Designing an antibody Fv against a STAS domain-containing protein

The target is a STAS domain-containing protein from Alphaproteobacteria: MAEAADSRIVALPAIVDLDALDFVRDGLIEAVELGAVRVDASQVERVSTNALFMLVSAAETAKRNSVGFEISGASAPIKAAIDRLGLAHAFSGLMKG

The starting Fv, numbered sequentially along each chain: VH: EVQLVESGGGLVQPGGSLRLSCAASEFTLSNYVMSWVRQAPGKGLEWVSVIRFDSSTDYADSVKGRFTISRDNSKNTLYLQMNSLRAEDTGVYYCARSDDYGFAYWGQGTLVTVSS VL: DIQMTQSPSSLSASVGDRVTITCQASQDISRFLNWYQQKPGKAPKLLIFDASNLQTGVPSRFSASGSGTDFTFTISSLQPEDIATYYCHQDYGRTWTFGQGTRLEIK

Predicted structure:
């Protein structure tokens, strides 16, 4: 019975741009349907603004469907990109370790 | 095409105030991180200020407490309010847009001269 | 504040030469380093962003590399139209800084 509550891990690549978003987006859609989403951001070296907006949009979709959503292992580069753009509030409560 | 047009520069005495404007066209200004960058005559570039998506702001130490960056989304215009002006504030002031990284779009600049 | 130290301050080279400019950050800035070209009386032009990515429309003779604290900008074969001042710029922290610039001349 615990299997139905297992999170789906979506691993972000080192370079997260629009081309990478198609693969990541498909993974996020599937993960939301399975009941919980965990985004592994530990390998990120660069992230586009549009990729960050997609992550916020995915978290909002998960919330509307009562699905857990968290970002784990966020690297220093992705944290810096979030801060540099003024998106810290939008990611508030999503970031774990 | 994306355009940034600065205005409001001019001659002002030390201790005076000036407000610079940057009119943006072909994009919605609030969807981008916007900055002011200045250049004193014959000198290098100096970043001055930024306003971010959440309206948070930061300033170079040389202007902190004297300058205020803001925007008016209904006019699609960025502002720099400059108070307590000093001779070292003389220069060309550029409005710049960040997409992901760096400043890909710049205005033509507006000249501010602070002199007795 | 993150300080950016550019070397050299000025440089004279011949057409066809390989030109190298360096930029050193006072702390680790990952890949958050950009390069600009500025000609007299003009606004700066972004050449390279995020340490090594060539901006659209920029000739391939321009390249750059580096991460952390040490960054290098290269013109592989100098052309007459490359006379300009070149700047590095960090956009890692909450406040940003430019290097002092490198004036490039053709001898």
């Amino acid at each position: 019975m615990a299997e139905a509550a297992d999170s789906r891990i979506v691993a972000l690549p080192a370079i997260v741009d629009l081309d990478a978003l198609d693969f990541v987006r498909d993974g996020l859609i599937e993960a939301v349907e399975l009941g919980a989403v965990r985004v592994d951001a530990s390998q990120v070296e660069r992230v586009s603004t549009n990729a960050l907006f997609m992550l916020v949009s995915a978290a909002e979709t998960a919330k509307r469907n009562s699905v857990g959503f968290e970002i784990s292992g966020a690297s220093a580069p992705i944290k810096a990109a979030i801060d540099r753009l003024g998106l810290a509030h939008a990611f508030s409560g999503l970031m774990k370790g | 095409e994306v355009q940034l047009v600065e205005s409001g520069g001019g001659l002002v005495q030390p201790g005076g105030s000036l407000r610079l404007s940057c009119a943006a066209s072909e994009f919605t200004l609030s969807n981008y991180v916007m900055s002011w960058v200045r250049q004193a005559p014959g000198k290098g570039l100096e970043w001055v200020s930024v306003i971010r998506f959440d309206s948070s702001t930061d300033y170079a130490d040389s202007v902190k407490g004297r300058f205020t960056i803001s925007r008016d989304n209904s006019k699609n215009t960025l502002y720099l309010q400059m108070n307590s002006l000093r001779a070292e504030d003389t220069g060309v002031y550029y409005c710049a847009r960040s997409d992901d990284y760096g400043f890909a779009y710049w205005g033509q600049g507006t000249l501010v001269t602070v002199s007795s | 504040d993150i300080q950016m130290t550019q070397s050299p301050s000025s440089l004279s080279a011949s057409v066809g030469d390989r030109v190298t400019i360096t930029c050193q950050a006072s702390q680790d800035i990952s890949r958050f380093l950009n390069w600009y070209q500025q000609k007299p009386g003009k606004a700066p032009k972004l050449l390279i962003f995020d340490a090594s990515n060539l901006q659209t429309g920029v000739p391939s003779r321009f390249s750059a590399s580096g991460s952390g604290t040490d960054f290098t900008f290269t013109i592989s074969s100098l052309q007459p139209e490359d006379i300009a001042t070149y700047y590095c710029h960090q956009d890692y922290g909450r406040t940003w800084t430019f290097g002092q610039g490198t004036r490039l001349e053709i001898k």

All structures and binding effects described here are computed, and none has been measured.

1. What does VH F53->Y + VL F32->W do to the starting design? Prediction: The candidate ranks far lower, with no reliable pose. Originally, VH F53 packs against target T49, F53, L85 and L87, and VL F32 against target P77, A80 and A81. These largely nonpolar patches may not accommodate an added hydroxyl or a larger ring, though either change could be responsible.

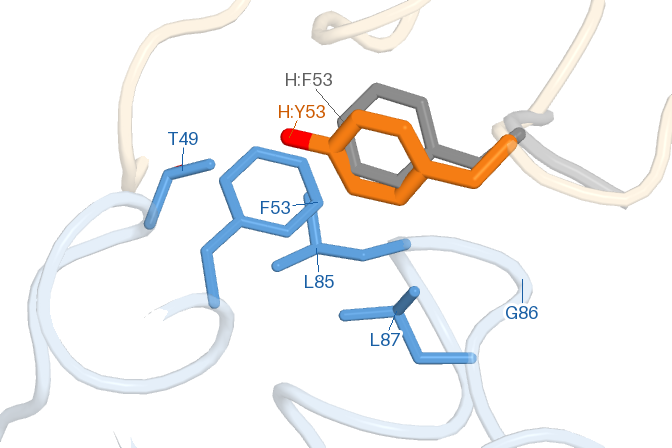
VH F53->Y is shown with the old side chain in gray, the new one in orange and target T49, F53, L85 and L87 in blue. Dashes in these pictures mark polar contacts in a single prediction; the text counts only contacts that most of the models share.

2. How does VH R52->K + VL R31->Y compare with the starting design? Prediction: It is a far better predicted binder and becomes the working design. VH R52 hydrogen-bonds to the backbone of target R84, whereas lysine bonds to that of D83 and lies along R84, L85 and G86. VL R31 has no steady contact, but tyrosine rests against target R46. Nearby, VL D50 gains a backbone hydrogen bond to target R46 and a salt bridge with R84, while some VH contacts with target S48 and T49 disappear. Removing a positive charge near these arginines plausibly helps, but neither change is tested alone.

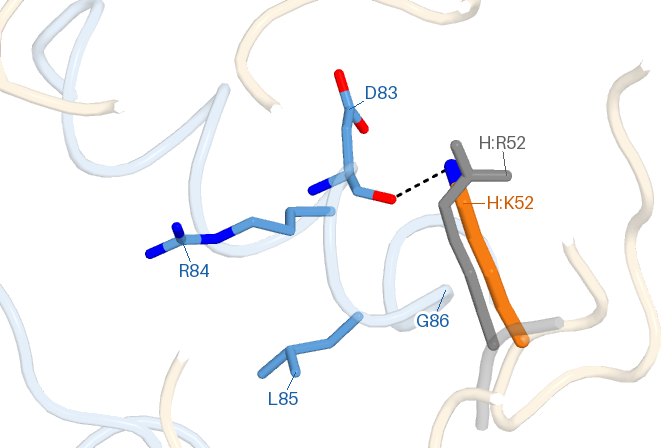
VH R52->K is shown beside target D83, R84, L85 and G86.

3. What follows from VH S56->D + VL D91->Y? Prediction: The pair is computed to be highly unfavorable, and the Fv cannot be placed with confidence. VH S56 only grazes target G86, while VL D91 forms a salt bridge with target R84. Trading that charge partner for a bulky ring is the likelier cause, although the new aspartate may contribute.

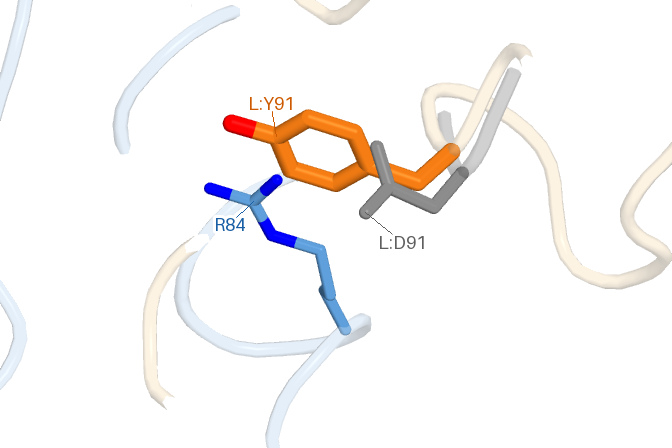
VL D91->Y is laid onto the earlier pose beside target R84.

4. How does VH Y101->I + VL D91->K fare? Prediction: It is expected to hurt greatly, leaving no dependable pose. In the working design, VH Y101 touches target S48 and R84 and hydrogen-bonds to the T49 backbone. Isoleucine cannot make that side-chain bond, but the stronger suspect is VL K91, which would put a positive charge where aspartate pairs with target R84.

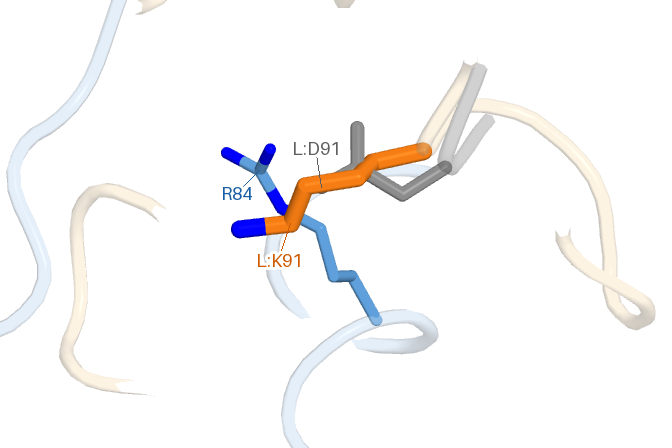
VL D91->K appears with target R84, superimposed on the earlier pose.

5. What is the effect of VH D54->S alone? Prediction: It is predicted to destabilize the complex severely, and no convincing pose emerges. VH D54 sits against target G86, and their backbones share a hydrogen bond. Serine could in principle keep that bond, so these contacts do not explain so large a loss.

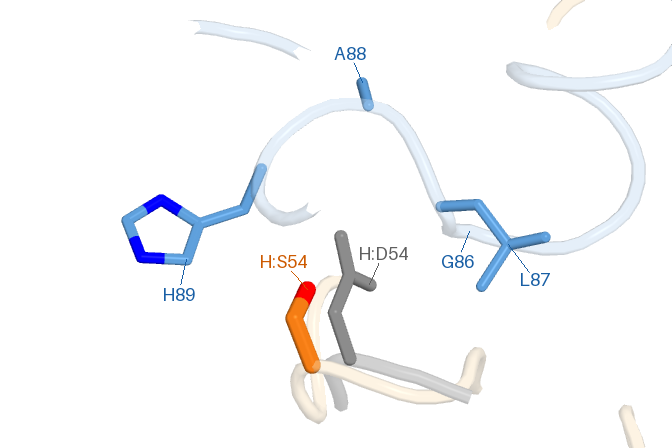
VH D54->S is overlaid on the earlier pose near target G86, L87, A88 and H89.

6. Where does VH F53->E + VL S52->H rank? Prediction: It ranks far below the working design, with its placement uncertain. Glutamate would bring a charge into the hydrophobic patch of target F53, L85 and L87, which is probably costly. VL S52 only brushes target R46, and the effect of histidine there cannot be separated out.

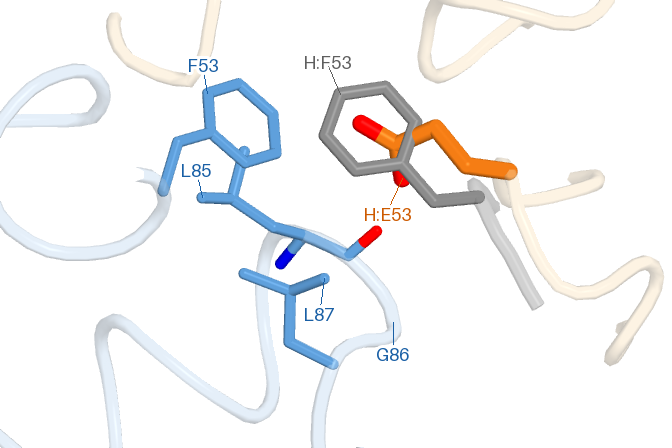
VH F53->E is laid onto the earlier pose among target F53, L85 and L87.

7. What happens with VH K52->I + VH Y101->D? Prediction: This candidate is a much poorer predicted binder, and its pose shifts. VH I52 meets target F53, giving up the lysine's hydrogen bond to the target D83 backbone, while VH D101 hydrogen-bonds to target T49. VH F53 and D54 lose their backbone bonds to target L85 and G86, and VH D100 approaches the like-charged target D17. The lost bonds and repulsion probably outweigh the new contacts.

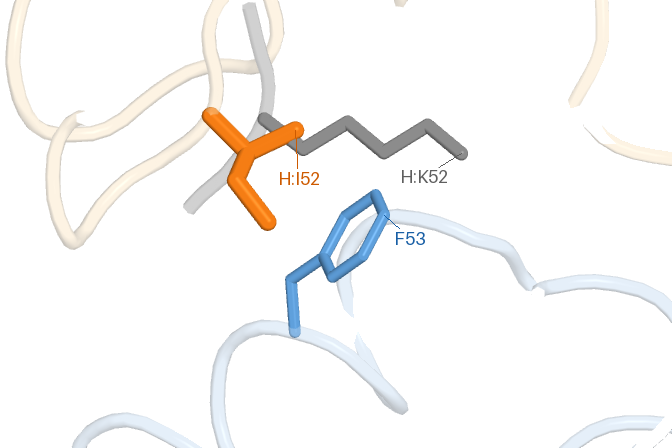
VH K52->I is shown by target F53, with the old binder laid onto the new pose.

8. Does VH Y101->F + VL Y31->K help or hurt? Prediction: The pair is expected to hurt substantially. VH F101 still touches target S48 but loses the tyrosine's contacts with T49 and R84. VL K31 trades packing against target R46 for a salt bridge with E45, and VL D50 loses the bonds it gained in candidate 2. Returning a positive charge to VL position 31 may disturb this region, though the VH change could also matter.

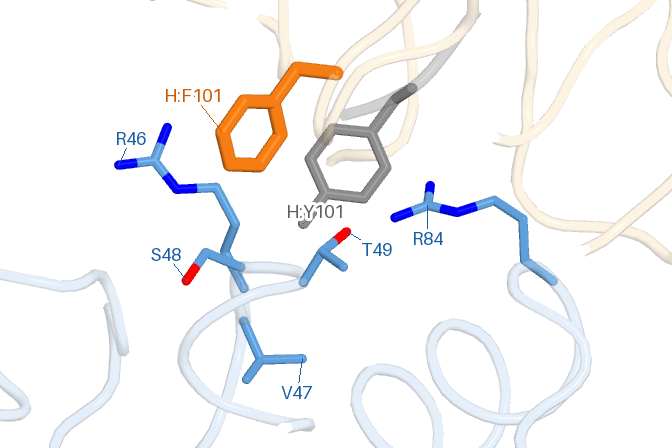
VH Y101->F is shown with target R46, V47, S48, T49 and R84.

9. What does VL S52->D do by itself? Prediction: It is computed to be favorable and joins the working design. Serine scarcely reaches target R46, whereas aspartate forms a salt bridge with it. Since this is the only change, the added charge pairing is the likely source of the gain.

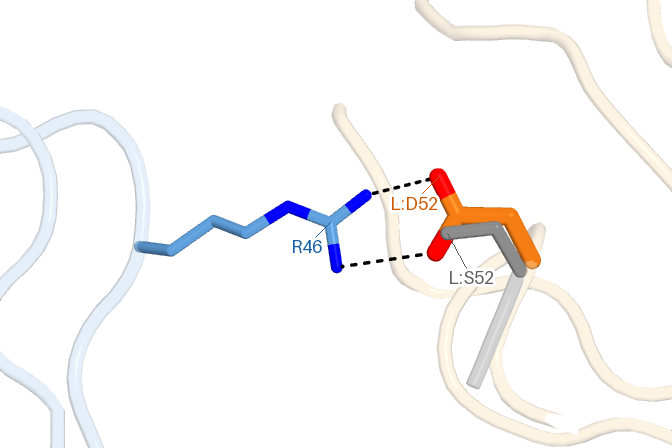
VL S52->D is shown next to target R46.

10. How does the neighboring change VL A51->T compare? Prediction: It ranks about level with the working design and is not kept. Alanine has only a glancing contact with target R46, and threonine makes no lasting one, suggesting that this side chain contributes little.

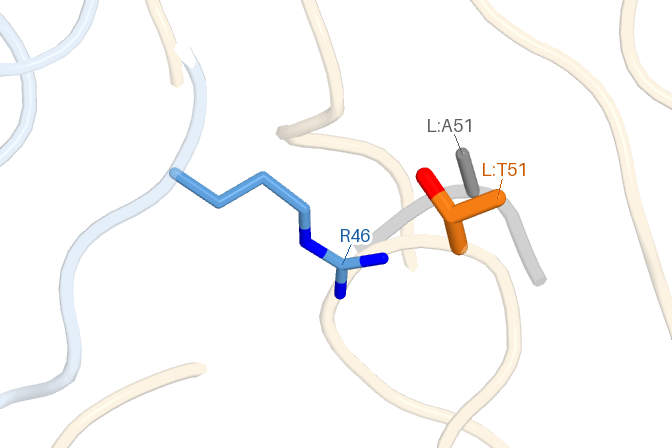
VL A51->T is drawn with target R46.

11. What is the result of VL D91->L alone? Prediction: The change is predicted to destabilize the complex greatly, and no trustworthy pose remains. Leucine is roughly the shape of aspartate but cannot form its salt bridge with target R84. This isolated change suggests that the arginine needs a charge partner here and tolerates a nonpolar substitute poorly.

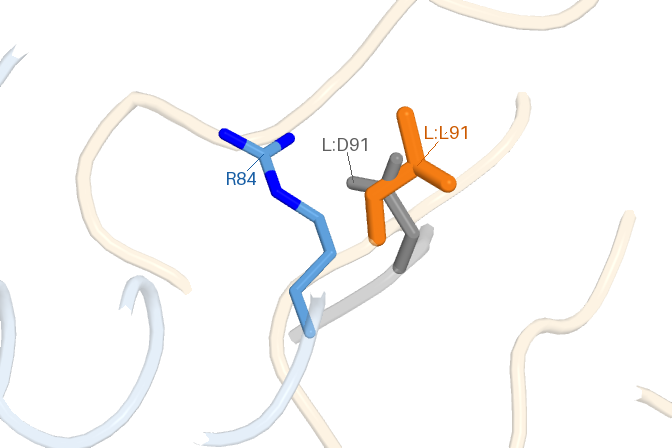
VL D91->L is superimposed on the earlier pose beside target R84.

12. How does VH F53->S affect the complex? Prediction: It gives a far poorer predicted binder with no well-defined pose. The phenylalanine nestles against target F53, L85 and L87 while its backbone hydrogen-bonds to that of L85. Small, polar serine retains the backbone groups, so the missing hydrophobic ring probably explains the loss.

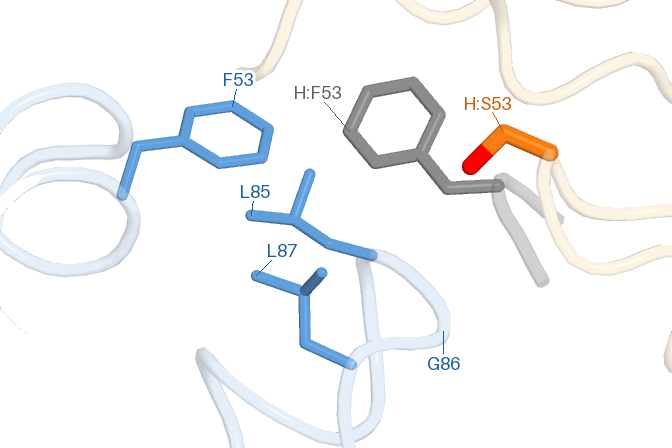
VH F53->S is overlaid on the earlier pose with target F53, L85 and L87.

13. What comes of VH D54->L + VH Y101->I? Prediction: The pair is predicted to stabilize the complex and is carried forward. VH D54 contacts target G86 and, in the working design, also hydrogen-bonds to H89. Leucine exchanges these contacts for hydrophobic packing against target L87. VH Y101 by now only packs against target R84, as does isoleucine. Elsewhere, VH S56, VH D100 and VL F32 gain contacts with target G86, T49 and P77, respectively, while VH V33 leaves target L85. The leucine contact may help, but neither change can be credited alone. Isoleucine is tolerated here, which points further to VL K91 as the problem in candidate 4.

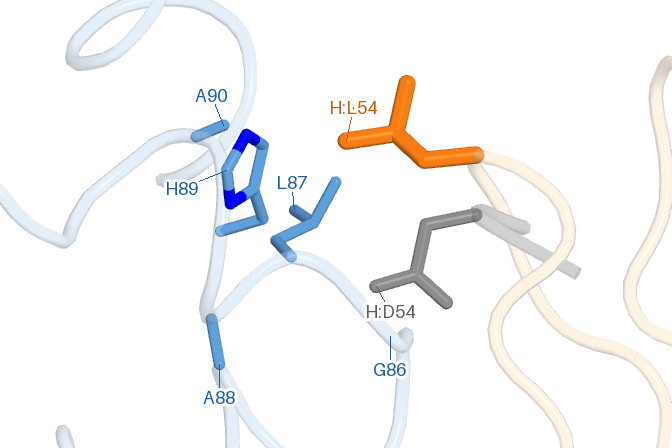
VH D54->L is shown near target G86, L87, H89 and A90.

14. Where does VL Y31->E + VL F32->W stand? Prediction: It ranks much lower, and its binding mode is unresolved. VL Y31 now lies against target E45 and R46 and hydrogen-bonds to the V47 backbone, while VL F32 covers target P77, A80, A81 and R84. Glutamate would give up the ring and might repel target E45, and tryptophan may crowd the helix. As in candidate 1, the tryptophan's own effect is not isolated.

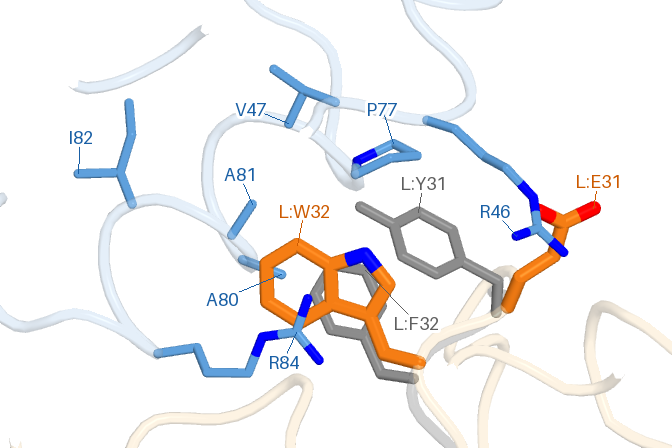
VL Y31->E + VL F32->W is laid onto the earlier pose with target R46, V47, P77, A80, A81 and R84.

15. What does VL D91->G + VL R94->T do? Prediction: The pair is computed to be unfavorable. Glycine loses the salt bridge and hardly contacts target R84, and threonine gives up the arginine's packing against target D83. The backbone bond between VL G93 and target R84 also goes, as does the contact of VH S56 with target G86. A pose survives, perhaps because glycine puts no unsuitable side chain beside target R84.

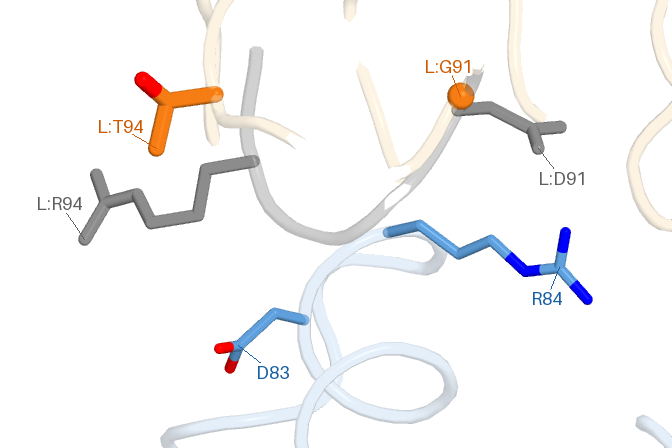
VL D91->G + VL R94->T is shown with target D83 and R84.

16. How does VH S56->Y + VL D91->V fare? Prediction: It is expected to hurt badly, and no clear pose is found. VH S56 now rests against target G86, where tyrosine may be too large. Valine removes the salt bridge with target R84, which, judging from candidate 11, could be enough to explain the result.

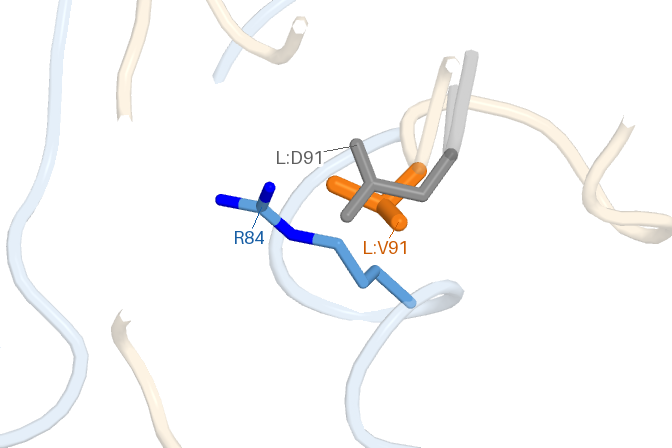
VL D91->V is overlaid on the earlier pose next to target R84.

The best design overall is candidate 13, a far better predicted binder than the start. It carries VH R52->K + VH D54->L + VH Y101->I + VL R31->Y + VL S52->D.

Its sequence is: VH: EVQLVESGGGLVQPGGSLRLSCAASEFTLSNYVMSWVRQAPGKGLEWVSVIKFLSSTDYADSVKGRFTISRDNSKNTLYLQMNSLRAEDTGVYYCARSDDIGFAYWGQGTLVTVSS VL: DIQMTQSPSSLSASVGDRVTITCQASQDISYFLNWYQQKPGKAPKLLIFDADNLQTGVPSRFSASGSGTDFTFTISSLQPEDIATYYCHQDYGRTWTFGQGTRLEIK

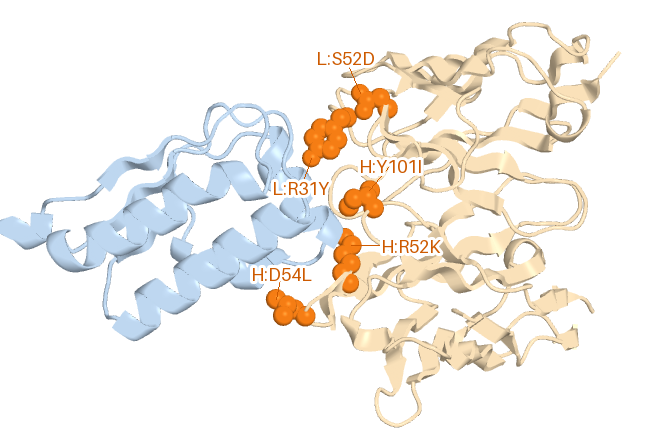
The whole final complex is shown with the target in pale blue, the binder in pale orange and the side chains that differ from the start as orange spheres.

The predictions favor acidic partners for the target's arginines: VL D91 and D50 for R84, and VL D52 for R46. They also favor phenylalanine at VH 53 against the hydrophobic patch around target F53 and L85. Single changes support VL D91, VL D52 and VH F53 most directly. Paired changes support lysine at VH 52 reaching the target D83 backbone, tyrosine at VL 31 along target E45 and R46, leucine at VH 54 against target L87, and isoleucine at VH 101 against target R84. VL F32 stays on the target helix around A80.

The predictions argue against replacing VL D91, putting a small or polar side chain at VH 53, or using serine at VH 54. Less certainly, since these changes come only in pairs, they also disfavor a charge at VL 31, tryptophan at VL 32 and isoleucine at VH 52.